Designing a minibinder against a pentapeptide repeat-containing protein

The target was a pentapeptide repeat-containing protein from Roseobacteraceae, possibly a single domain of it. Its site was a largely helical surface, with hydrophobic side chains among charged ones, beside the C-terminal tail. The binder had 79 residues. All structures and effects on binding described here came from computation, not experiment.

Target sequence: MSPLNLQSDCANCAGLCCMVFAFEKGPDFAIHKPAGQGCPHLDAGFGCKIYGRREEAGFAGCLRFDCLGAGQRVSQDYFANQDWRETPAIIPQMIELFRKLREVHRLYELLSLTQALPLPDDLLAERERLMLELHPTEPRSKEALLALDEVDLKTRVDRFLSSLRTVVHNVSSPNKP

Starting binder: MKKLTKKEKFEKYLRKNMDVEAKEDSIRVVIDGEVIEAFIEDDGMIVIVDKNGSHRMSPDDAFDFLLKKVLRAAARLAQ

Folding the sequences together gives this model.
């Protein structure tokens, strides 16, 4: 089974991160922008007009965000590359699917980072079950993804990761340089 | 029952997965020899200062940033 693709592919995305999030004017964004409204720097082809100078333009908040491949999945797989500027009625579902799918991809990335750890068989089996829930062999339909309880998934993954503390090599004692 | 400050809440959150040292205005974490400091801003945002500079983010994003560093370090040590 192929692992979940966590690499963003902005060339095949309808600029979802530039639409989904609200911006609050301050150190991270030069403007206020409500969620669901496209950023004024988004061009006709869904590229960013200021991509190479976002920090000096007051958009440092954009440099730290990675959709982990959720953007192209929502755009291509769930909305057939529909342009939300021309069909604004799809925006609420795009936002909801993007948030849910980004959370699924985030949880999958965290679990993937544990794969090199020497875990006992019961923890290996639990991780495998969680990863299969996050990345099923048959991709979820739009309806199944909208119905997904990503909060429950987050809780169960967080519990699994916390249970690894005794196995995971952590930072040294508080007095270590 | 004392109500936790924003710093104390973030410290408790981090301690679920990693060892930290609470300082007056920051929380210090050492991961695989790298010293990282997390400063809790008045508006509740976190400023992470690491070897690459200063990075402002939400508490959830800061937790993920640090947790990924822990997991990657543990994976390297297991190899």
């Amino acid at each position: 089974m192929s692992p979940l693709n966590l690499q963003s592919d902005c060339a095949n995305c309808a600029g979802l991160c530039c639409m989904v999030f609200a911006f609050e004017k301050g150190p991270d964004f030069a403007i206020h922008k409500p969620a669901g409204q496209g950023c004024p720097h988004l061009d006709a082809g869904f590229g960013c007009k200021i991509y190479g100078r976002r920090e000096e333009a007051g958009f440092a908040g954009c440099l730290r965000f990675d959709c982990l491949g959720a953007g192209q999945r929502v755009s291509q797989d769930y909305f057939a590359n529909q342009d939300w500027r021309e069909t604004p009625a799809i925006i609420p579902q795009m936002i909801e699917l993007f948030r849910k799918l980004r959370e699924v991809h985030r949880l999958y990335e965290l679990l993937s980072l544990t794969q090199a750890l020497p875990l006992p068989d019961d923890l290996l089996a639990e991780r495998e079950r969680l990863m299969l829930e996050l990345h099923p062999t048959e991709p979820r339909s739009k309806e199944a993804l909208l119905a997904l309880d990503e909060v429950d998934l987050k809780t169960r993954v967080d519990r699994f990761l916390s249970s690894l503390r005794t196995v995971v090599h952590n930072v040294s004692s508080p007095n270590k340089p | 029952m004392k109500k936790l400050t924003k710093k104390e809440k973030f410290e408790k959150y981090l301690r679920k997965n990693m060892d930290v040292e609470a300082k007056e205005d920051s929380i210090r974490v050492v991961i695989d020899g790298e010293v990282i400091e997390a400063f809790i801003e008045d508006d509740g945002m976190i400023v992470i200062v690491d070897k690459n500079g200063s990075h402002r983010m939400s508490p959830d994003d800061a937790f993920d940033f640090l947790l990924k560093k822990v997991l990657r370090a543990a994976a390297r040590l297991a190899q």

Initially, the binder's second helix laid Leu67, Val70 and Leu71 against the target's Leu110, Leu113, Thr114 and Val168, while binder Arg15 and Asp19 held target Arg165. Each variant was compared with its parent, the best design up to that point.

Bearing R15A, D19E and R28D, the binder was predicted to bind far less strongly. In the parent, its Arg15 backbone had hydrogen-bonded to target Arg165, Asp19 had formed a salt bridge with the same arginine, and Arg28 had grazed target Pro174. The variant had no reliable pose. Disturbing both links to Arg165 may have been costly, but the three effects could not be separated.

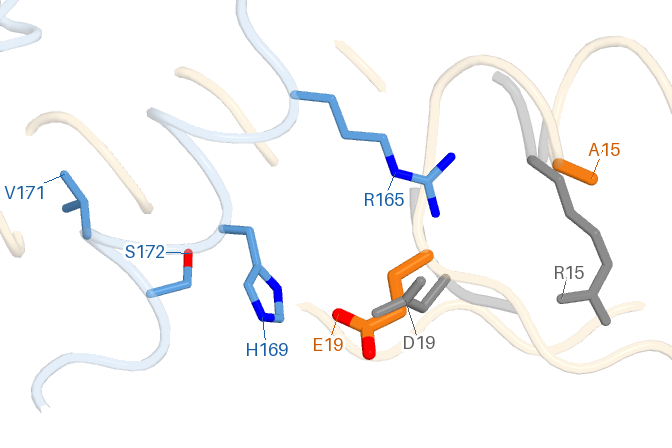
D19E and R15A near target Arg165, His169, Val171 and Ser172, with old side chains gray, new ones orange and target residues blue. Here and below, any dashes link polar atoms that lie close in one sampled model; the text follows the consensus of the predictions, so the two can differ.

Once E21D and L77F were made, the modelled interaction was greatly undermined. The shorter loop residue Asp21 still rested on target Pro174, and Phe77, in the second helix, reached target Val171 where leucine had made no lasting contact. Binder Asp19 and Val70 also gained contacts, so the interface offered no clear explanation.

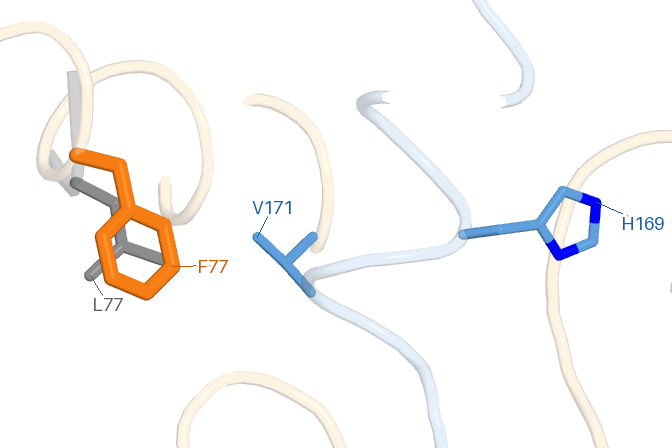
L77F with target His169 and Val171.

Engineered into the parent, V29L, D32E and L71I loosened predicted binding. Binder positions 29 and 32 were at most marginal contacts before and after, and Ile71 lay against target Leu113 and Thr114 as leucine had. A β-branched residue may have suited the helix less well, though the contacts did not show this.

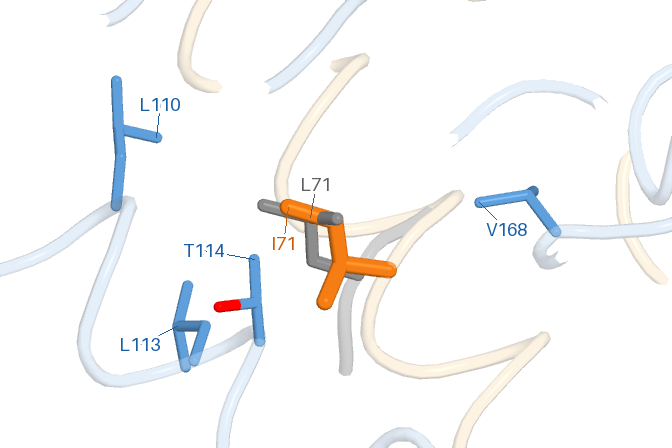
L71I with target Leu110, Leu113, Thr114 and Val168.

With R15K alone, the binder was expected to bind much more weakly. Lysine preserved the charge in the first helix, yet the pose shifted and residue 15 lost its backbone hydrogen bond to target Arg165, which binder Lys16 took over. Arginine may therefore have helped position this stretch of backbone.

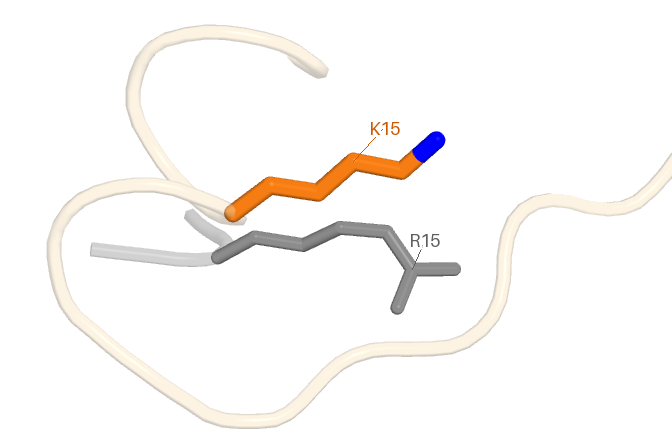
R15K, with no target residue near enough to be drawn.

Introducing D19T and A78S sharply undermined the computed interaction, and no dependable pose emerged. Threonine could not replace the binder's salt bridge from Asp19 to target Arg165, while serine added polarity where Ala78 had brushed target Ala116 and Pro118. Either could have contributed.

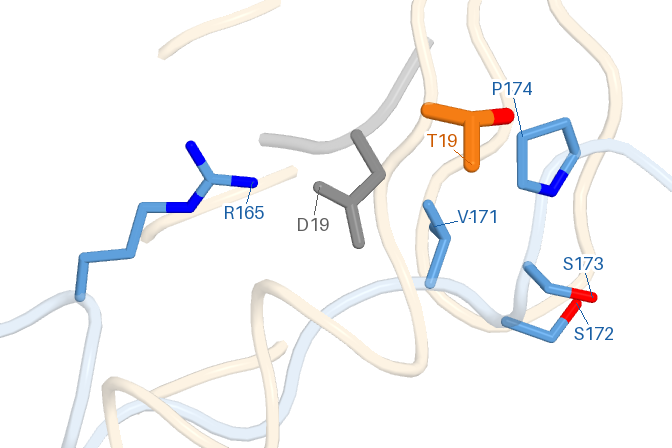
D19T, laid onto the parent's pose, with target Arg165 and residues Val171 to Pro174.

K16R and A78V together greatly loosened predicted binding. Binder Lys16 had only skimmed target Ser162 and Arg165, and Ala78 was similarly peripheral. Both replacements were bulkier, but without a credible pose, crowding remained a guess.

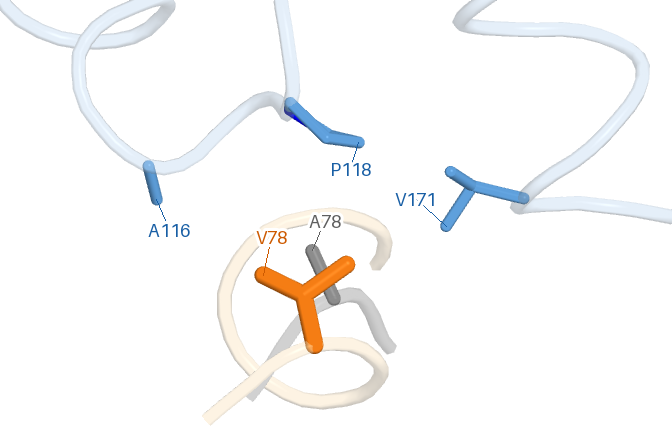
A78V with target Ala116, Pro118 and Val171.

Carrying M18W and L71V, the binder was modelled as binding far less strongly, again with no trustworthy pose. Tryptophan enlarged a loop residue that had hardly met target Arg165. Valine shortened the side chain covering target Leu113 and Thr114, plausibly weakening that packing.

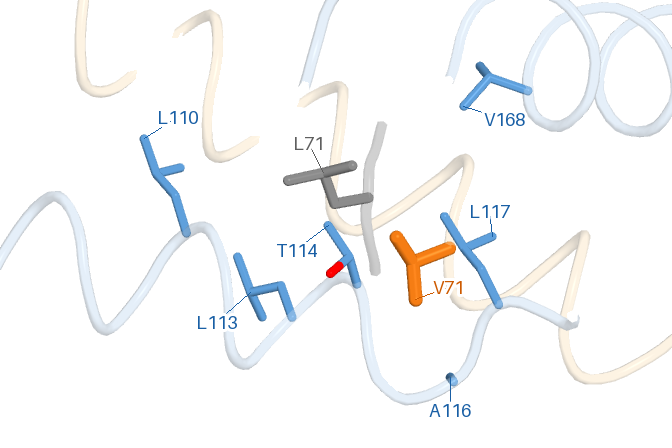
L71V with target Leu110, Leu113, Thr114, Ala116, Leu117 and Val168.

After M18P and D64E, the predicted interaction was much weaker. Binder Glu64 kept aspartate's salt bridge to target Arg106 but came near the like-charged Glu109, and Pro18 grazed target Lys176 instead of Arg165. The pose moved, costing binder Arg15 its hydrogen bond and Leu67 its packing on target Leu110. Repulsion or a stiffened loop might have been responsible.

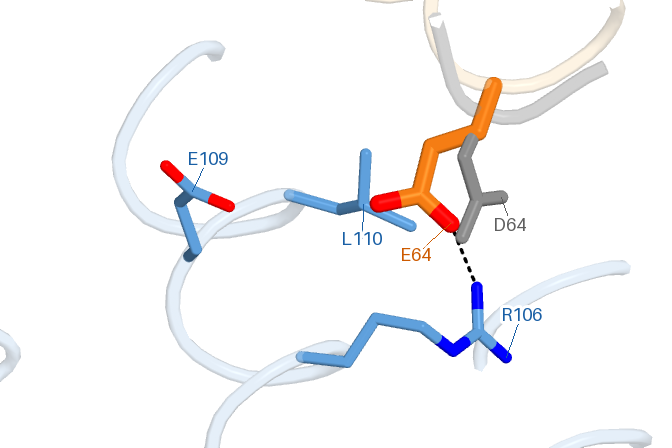
D64E with target Arg106, Glu109 and Leu110.

Placed in the binder's first strand, I31L markedly loosened computed binding. Isoleucine's slight contact with target Val171 disappeared, the pose shifted, and binder Arg15 lost its hydrogen bond to target Arg165. Strands favor β-branched residues, so Ile31 may have mattered mainly as structural support.

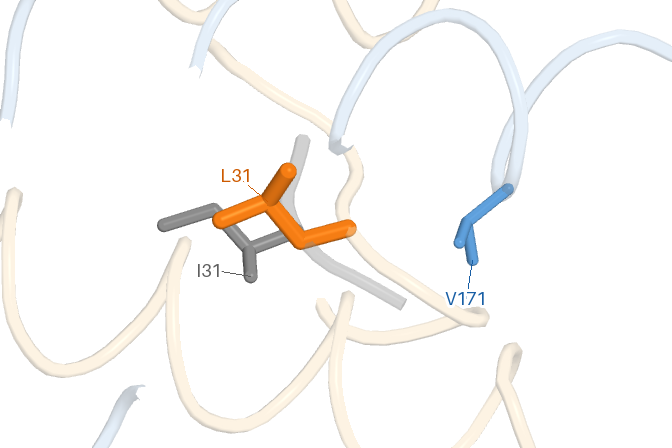
I31L with target Val171.

Bearing K16E, the binder was predicted to bind far less strongly. An acid might seem well suited to target Arg165, but Glu16 merely brushed it and His169, forming no salt bridge. Meanwhile the neighboring Arg15 lost its hydrogen bond, a likely part of the cost.

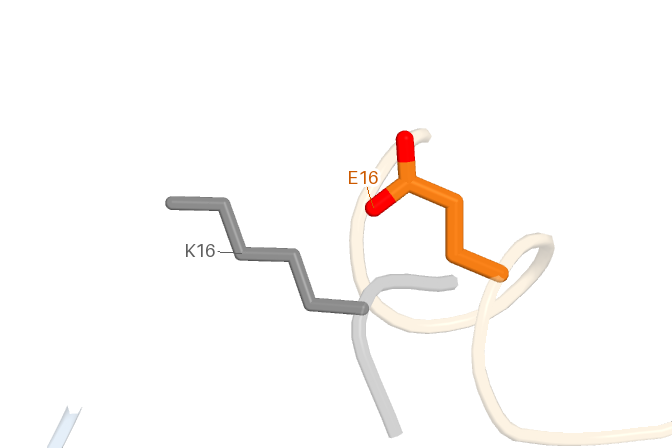
K16E, with the parent laid onto the new pose and no target residue near enough to be drawn.

Once D60E and L67Y were made in the second helix, the modelled interaction was strengthened. Binder Asp60 had lacked a stable contact, whereas Glu60 formed a salt bridge with target Arg106, despite lying near Glu103. Tyr67 exchanged packing on target Leu110 for packing on Leu161 and a hydrogen bond to its backbone. Binder Asn17 and Met18 also gained hydrogen bonds, to target Ser162 and Arg165. Neither substitution could be credited alone, and both passed into the new parent.

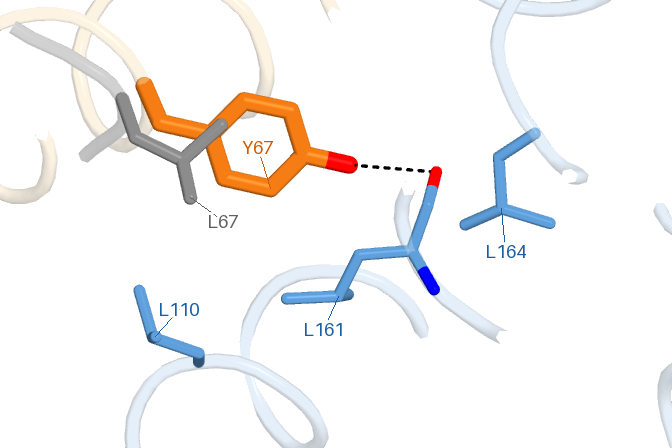
L67Y with target Leu110, Leu161 and Leu164.

Engineered into that parent, D64S tightened predicted binding and was retained. Serine replaced the binder's salt bridge to target Arg106 with a hydrogen bond. Binder Glu60 lost its own bridge to Arg106, but hydrogen-bonded to it through the backbone, packed on target Lys154 and escaped Glu103. Binder Asp61 gained a bridge to target Arg102, while Arg56 lost one to target Asp28. A small neutral residue may have let this acid-rich stretch of helix settle more comfortably.

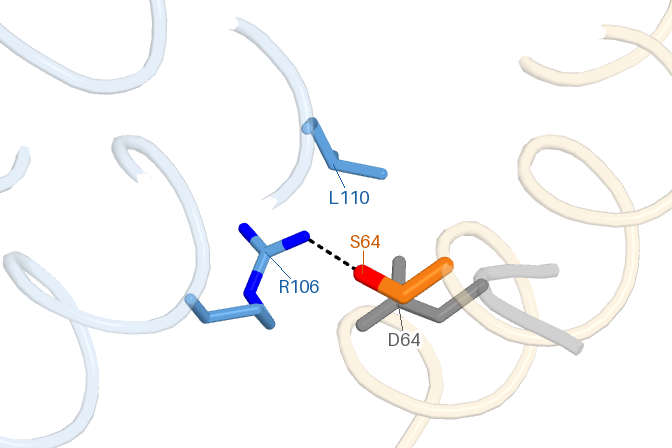
D64S with target Arg106 and Leu110.

With Y13R, E60D and Y67L, the binder was expected to bind more strongly, and this variant became the parent. In the first helix, Arg13 turned tyrosine's hydrogen bond with target Asp158 into a salt bridge, although it approached the positive Arg106 and Lys154. Binder Asp60 bridged both of those, perhaps offsetting the repulsion, while itself lying near target Glu103. Leu67 covered target Leu110 as well as Leu161, though binder Phe63 lost contact with both. Two substitutions were reversions, suggesting that the value of positions 60 and 67 depended on their surroundings.

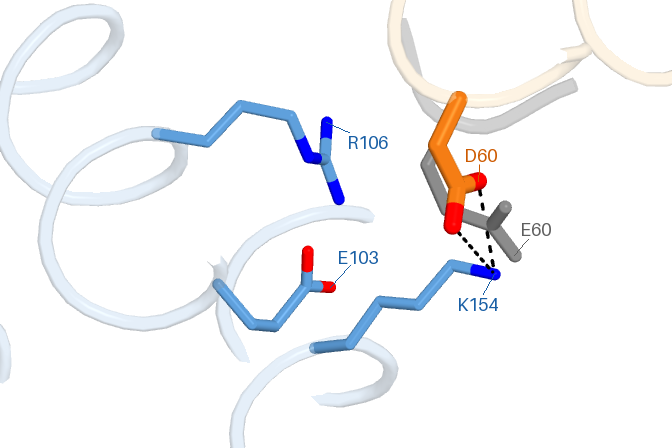
E60D with target Glu103, Arg106 and Lys154.

Adding R28N, L71E and A74I severely undermined the computed interaction, leaving no convincing pose. Binder Arg28 had by now been hydrogen-bonding to the backbone of target Pro174, and Ala74 had fitted against target Val168. Glu71 put a charge where leucine had covered target Leu110, Leu113 and Thr114, a probable but unisolated penalty.

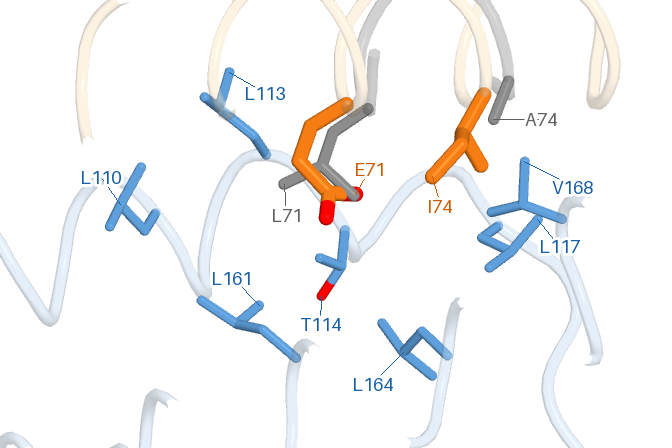
L71E and A74I with target Leu110, Leu113, Thr114, Leu117, Leu161, Leu164 and Val168.

In the binder's fourth strand, R56K left predicted binding about the same and was not adopted. Arginine had regained its salt bridge to target Asp28, whereas lysine only grazed Asp28 and Arg64. That bridge apparently contributed little.

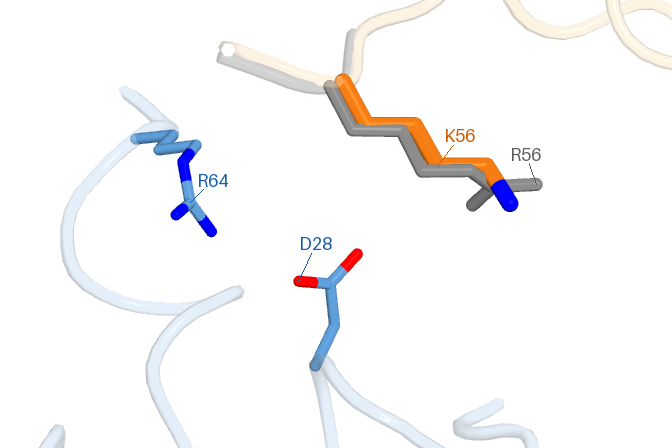
R56K with target Asp28 and Arg64.

The best design differed from the start only by Y13R and D64S, yet was predicted to bind far more strongly, with a confidently modelled interface.

Final binder: MKKLTKKEKFEKRLRKNMDVEAKEDSIRVVIDGEVIEAFIEDDGMIVIVDKNGSHRMSPDDAFSFLLKKVLRAAARLAQ

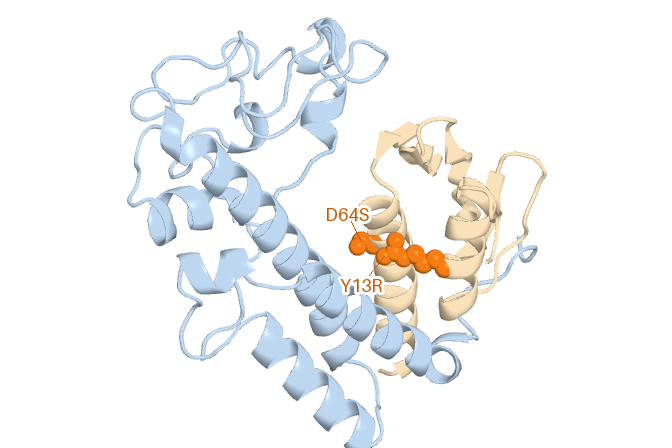
The final complex, with the target pale blue, the binder pale orange and side chains differing from the start as orange spheres.

Overall, the predictions favored a hydrophobic helix face, with binder Leu67, Val70, Leu71 and Ala74 covering target Leu110, Leu113, Thr114, Leu161 and Val168. Beside it, they favored small, neutral serine at binder position 64, an acid at 60 facing target Arg106 and Lys154 and, less certainly, arginine at 13 facing Asp158. Target Arg165 was best held by Asp19 and the backbone of residues 15 and 18, while the backbone of binder Val30 and Asp32 paired with the target's tail. The predictions argued against even conservative changes to Arg15 and Ile31, and against an acid at 16. They also disfavored replacing Asp19 or Leu71, although those substitutions were only tested alongside others.